# Reworking a nanobody against a GntR family regulator

Target, a bacterial GntR family transcriptional regulator: MLLNISHVDGVPIYFQIAREIKHSIAVGSLRPGEQLPSVREIAAQITVNPNTVAKAYRELEAEGIVETRRGTGTFVSEQRVAISREERAQMVGKLIDRALDEANHLRMDKSELKRLFLERIRAFKRESEENREAGK

Starting nanobody: QVQLQESGGGLVQPGGSLRLSCAASGTRPIFFLMGWYRQAPGKERELVASIFLTGLTKYAESVEGRFTISRDNVKNTLYLQMNSLKPEDTAMYYCRDTLSGSWGQGTQVTVSS

The site centers on two helical stretches of the target, Q16 to V27 and E41 to I46, along with the loop between them and the N-terminal segment. The nanobody's CDR1 lies along that loop, CDR2 spans the helices and the N-terminal segment, and CDR3 and several framework residues gather around target P37 and Q45.

All structures and binding outcomes here are computed predictions, not measurements. Numbering is sequential along each chain rather than by an antibody scheme, and residues belong to the nanobody unless labelled as the target's. Each mutant is built from and compared with the parent, the best design so far.

## 1. What does F52Y do?

Prediction: Computed binding goes down sharply. F52, in CDR2, rests against target E20 and I46. Tyrosine adds only a hydroxyl, yet the mutant has no reliable bound arrangement. There may be no room or hydrogen-bond partner for that polar tip.

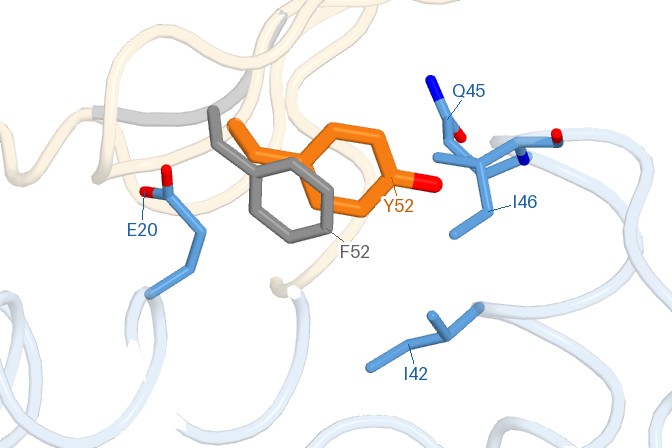
F52Y overlaid on the parent's pose near target E20 and I46, with the old side chain gray, the new one orange and target residues blue. Each close-up shows one of several predicted models, with close polar atoms joined by dashes; a bond that most other predictions lack is treated as absent in the text.

## 2. How does T54D fare?

Prediction: It is strongly disfavored by the calculation. T54, in CDR2, hydrogen-bonds to target E20 and touches target H23. Aspartate would put a negative charge beside that glutamate, so repulsion plausibly explains why no convincing complex emerges.

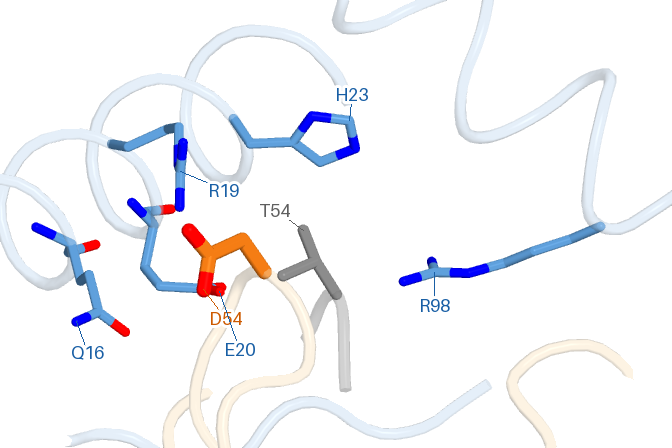
T54D overlaid on the parent's pose near target E20 and H23.

## 3. What happens with T27Q and T54R?

Prediction: Predicted affinity decreases greatly, and the nanobody's placement becomes uncertain. T27, in CDR1, bonds to target R31 through its backbone, which glutamine could also do. Arginine at 54 would complement the charge of target E20 but may be too bulky. Neither replacement is isolated here.

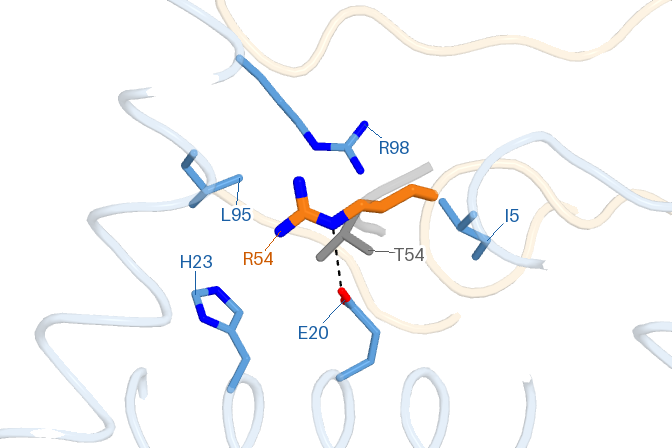
T54R near target E20 and H23.

## 4. What about T27V with F52M?

Prediction: The predicted effect is strongly negative. No dependable complex is available to inspect. Valine should retain the backbone group that meets target R31, whereas flexible methionine may fit target E20 and I46 less well than a flat ring. Either change could contribute.

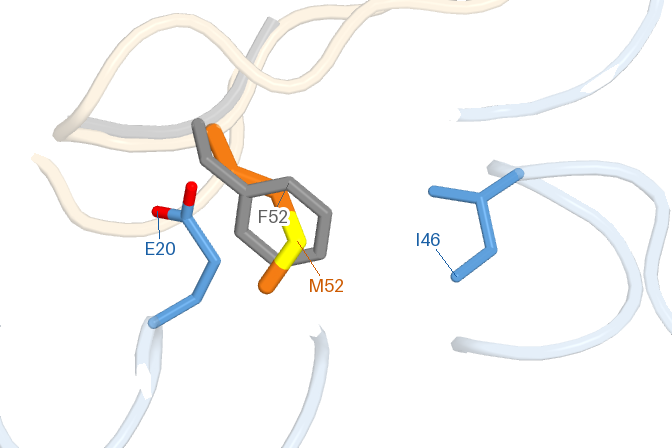
F52M beside target E20 and I46.

## 5. How do R28N and K58F affect binding?

Prediction: Computed binding falls steeply, with no trustworthy pose. In the parent, CDR1's R28 forms a salt bridge with target E34 and bonds to the backbone of target S29, while CDR2's K58 lies against target I5 and I46. Short, neutral asparagine cannot form that salt bridge, and the phenylalanine may also fit poorly.

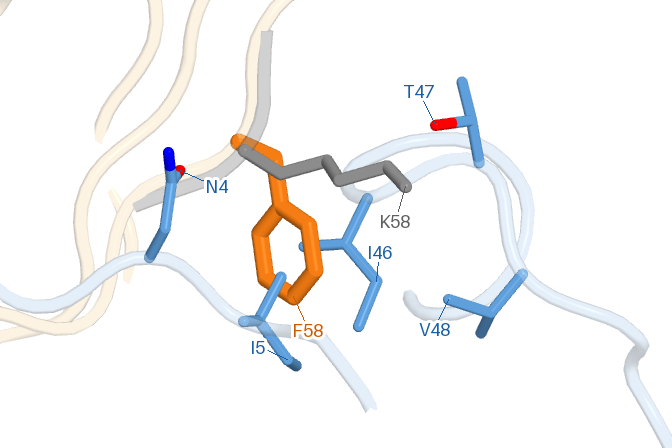
K58F overlaid on the parent's pose near target I5, I46 and T47.

## 6. What does K58H do?

Prediction: Predicted affinity increases, and this mutant becomes the parent. Lysine only leans on target I5 and I46. Histidine sits against target I46 and T47, hydrogen-bonding to the backbone of the former and to the latter as well. Its compact ring seems to supply both packing and well-placed polar atoms at the end of this helix.

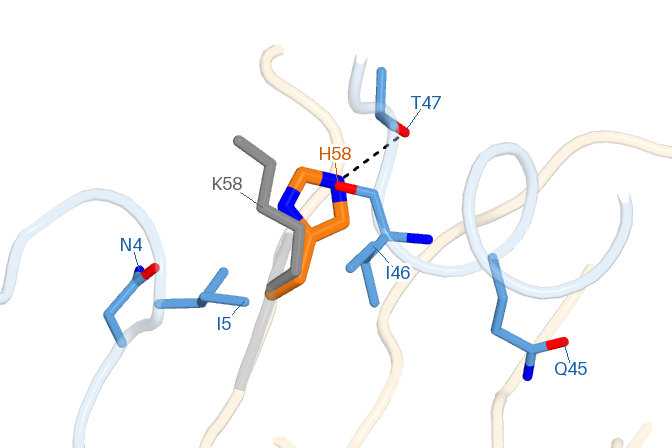
K58H near target I5, I46 and T47.

## 7. What follows from R28V and L99V?

Prediction: The pair is disfavored by the calculation. V28 only grazes target S29 and R31, giving up arginine's salt bridge and hydrogen bond. In CDR3, V99 keeps leucine's contacts with target L30 and P37. Framework Y37 also loses hold of target Q45. The direct losses are at position 28, though its effect is not isolated.

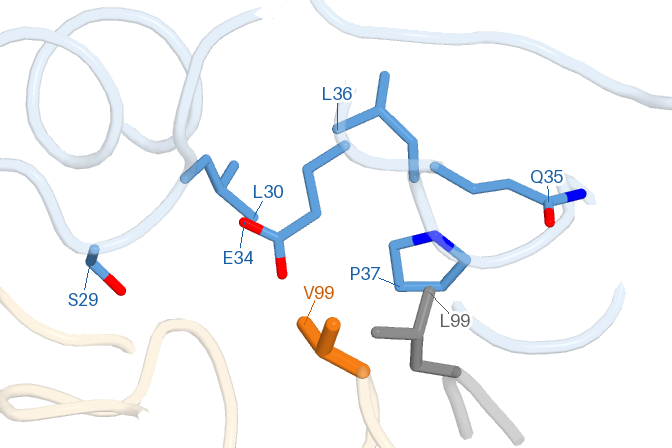
L99V beside target L30 and P37.

## 8. How do R28K and F32Y fare together?

Prediction: Computed binding goes down by a wide margin, leaving the bound structure uncertain. F32, in CDR1, nestles among target I21, S24, L30, P37 and I42, a mostly hydrophobic pocket where a hydroxyl could be costly. Lysine at 28 keeps the charge but may not reproduce arginine's hydrogen-bond geometry.

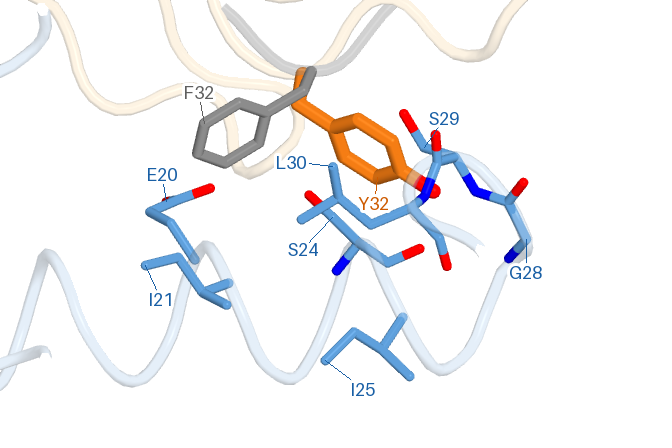
F32Y overlaid on the parent's pose near target I21, S24 and L30.

## 9. What is the effect of F31Y?

Prediction: Predicted affinity is essentially unchanged, so the parent stays. Either ring at this CDR1 position merely brushes target S29. The added hydroxyl probably matters little because it lies at the edge of the interface.

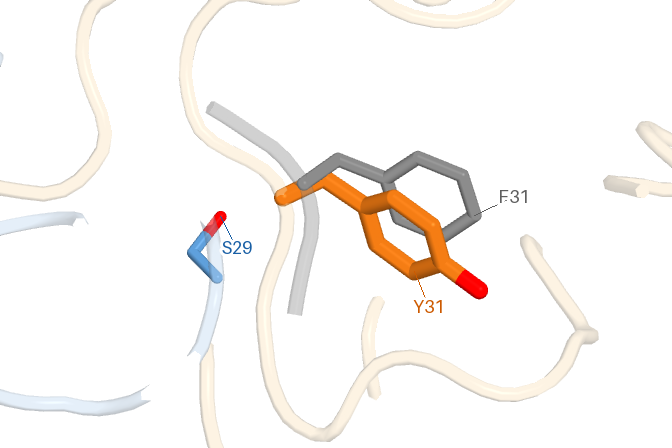
F31Y near target S29.

## 10. What if F52Y is paired with L99P?

Prediction: The calculation strongly disfavors the pair and finds no reliable complex. F52Y, beside target E20 and I46, is already costly alone in mutant 1. Proline might also distort CDR3 where leucine meets target L30 and P37, but its share is unknown.

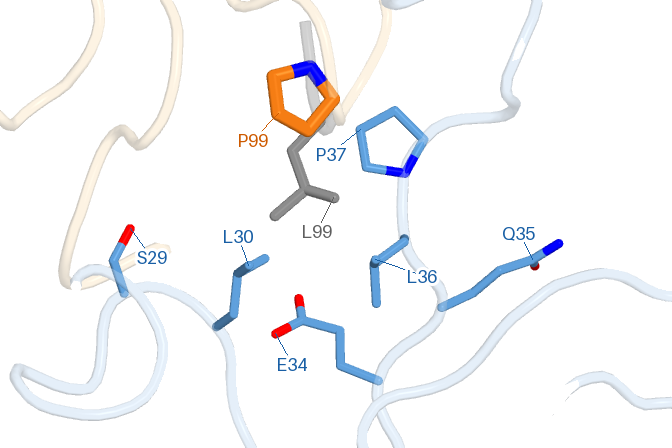
L99P overlaid on the parent's pose near target L30 and P37.

## 11. What do T27P and I30L do?

Prediction: Computed binding stays about level, and neither replacement is kept. Both CDR1 positions retain their backbone hydrogen bonds, to target R31 and S29 respectively, which may explain the tolerance. Packing at position 30 shifts from target S29 to target V27, while Y37 and R96 lose hydrogen bonds to target Q45 with no clear net cost.

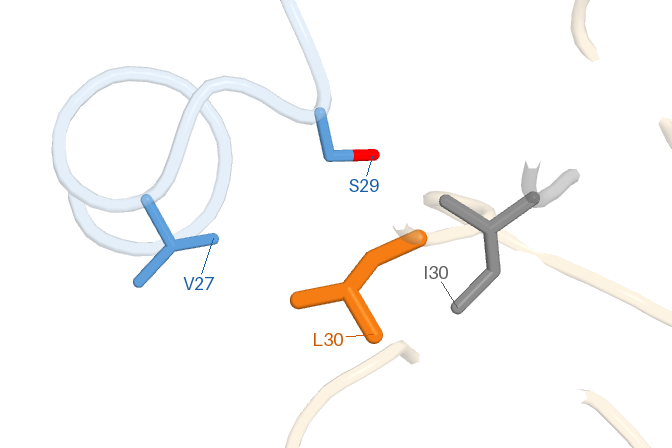
I30L beside target V27 and S29.

## 12. How about M34R with Y59A?

Prediction: Predicted affinity decreases sharply, and no credible pose remains. M34 in CDR1 hardly reaches target Q45, and Y59 in CDR2 only skims target N4, so the contacts do not explain this. Position 34 usually points into a nanobody's core, where arginine could disturb the fold.

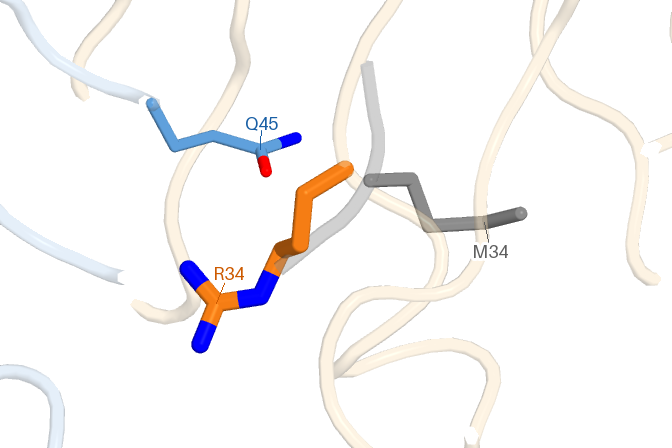
M34R overlaid on the parent's pose near target Q45.

## 13. What comes of R28E with I30L?

Prediction: The predicted effect is large and negative, with no well-defined complex. I30L, next to target S29, is tolerated in mutant 11, so suspicion falls on R28E. Glutamate might suit nearby target R31, but it would turn the attraction to target E34 into repulsion.

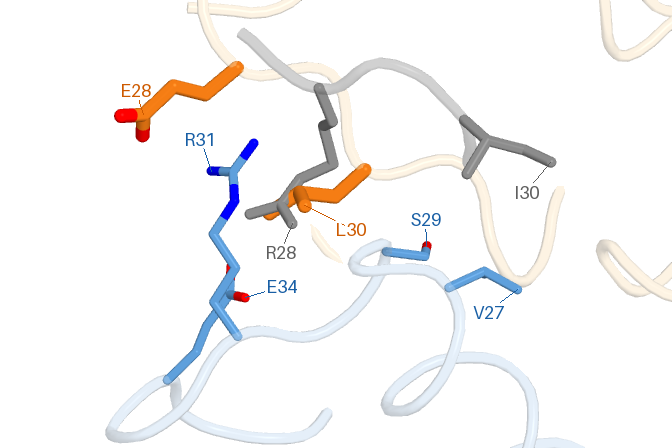
R28E and I30L overlaid on the parent's pose near target S29, R31 and E34.

## 14. What happens with F31Y and L53T?

Prediction: The pair is favored by the calculation, and both replacements carry forward. In CDR2, L53 rests on target S24 and V27, whereas T53 hydrogen-bonds to target S24 and S29. Y31 remains peripheral and is neutral alone, so the gain probably comes from offering the two serines a hydroxyl partner. It comes despite F32 and Y37 each losing a hydrogen bond.

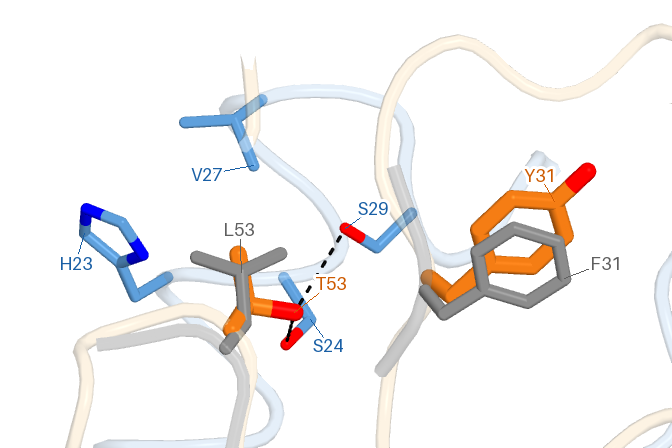
L53T and F31Y near target S24, V27 and S29.

## 15. How do T54S and Y59H fare?

Prediction: Computed binding goes up, making this the new parent. Serine keeps the hydrogen bond to target E20 and the contact with target H23, but no longer presses against the glutamate. H59, like tyrosine, scarcely meets target N4. Dropping threonine's methyl may ease crowding, but the contacts show no clear cause, and neither replacement can take sole credit.

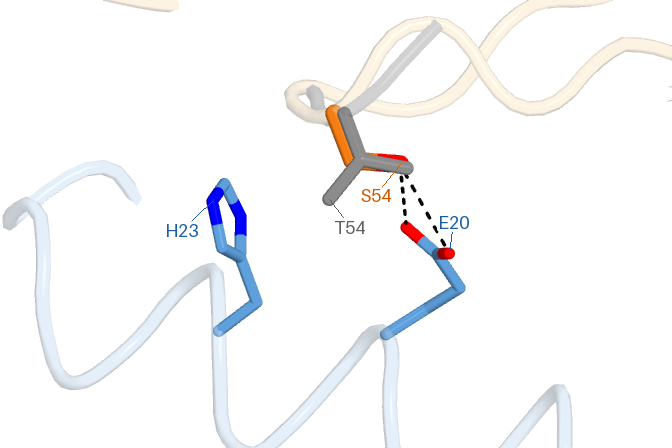
T54S beside target E20 and H23.

## 16. What is the effect of G55F with H58Q?

Prediction: Predicted affinity decreases greatly. G55, in CDR2, sits lightly by target L2 and L3, while phenylalanine reaches target Q16 and E20. Q58 touches target M1 and I46 but lacks both of histidine's hydrogen bonds, and T53 loses its bond to target S24. Lost polar contacts and strain from replacing glycine could both contribute.

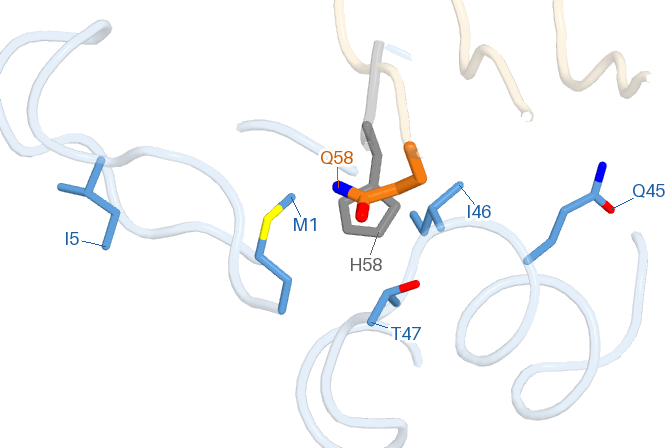
H58Q near target M1, I46 and T47.

## 17. What does H58V do?

Prediction: The predicted effect is negative, so histidine stays. Valine lies against target I5 and I46, much as lysine does in the starting design, without the hydrogen bonds to target I46 and T47. Contacts gained by L33 and S50 do not compensate, suggesting that this position benefits from more than packing alone.

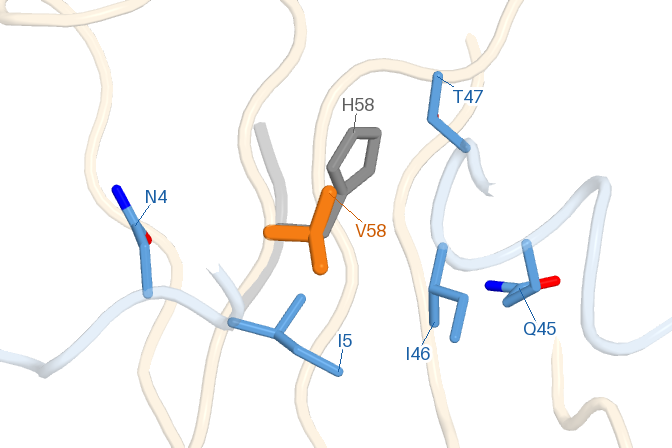
H58V near target I5, I46 and T47.

## What this target wants from a binder

The best design is mutant 15, carrying F31Y, L53T, T54S, K58H and Y59H. Its predicted binding is far better than the starting design's, and its interface is modelled with confidence.

Final sequence: QVQLQESGGGLVQPGGSLRLSCAASGTRPIYFLMGWYRQAPGKERELVASIFTSGLTHHAESVEGRFTISRDNVKNTLYLQMNSLKPEDTAMYYCRDTLSGSWGQGTQVTVSS

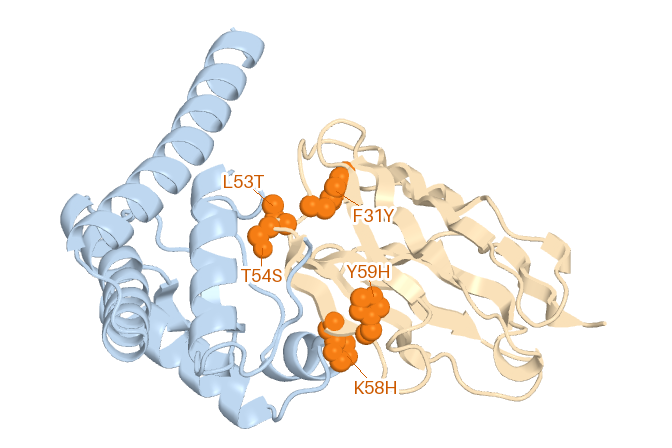
The final complex, with the target pale blue, the nanobody pale orange and side chains that differ from the start as orange spheres.

The predictions favor a hydrophobic center bordered by compact hydrogen-bonding side chains. F32 fills the pocket around target I21, L30 and I42, F52 covers target E20 and I46, and L99 meets target L30 and P37. Around them, the favored choices are threonine at 53 for target S24 and S29, a small hydroxyl at 54 for target E20, and histidine at 58 for target I46 and T47. R28 pairs with target E34, and every mutant replacing it fares worse, though always alongside a second change. The backbone pairing of T57 with target L3 and I5, and the bonds from S50 and T98 to target Q45, also support the modelled interface but are not tested by replacement.

The calculation tolerates the changes at 27 and 30 in mutant 11, and tyrosine at 31. It argues against tyrosine at 52, aspartate at 54 and valine at 58. Less directly, paired replacements caution against a hydroxyl at 32, a charge at 34 and bulky side chains at 54 or 55.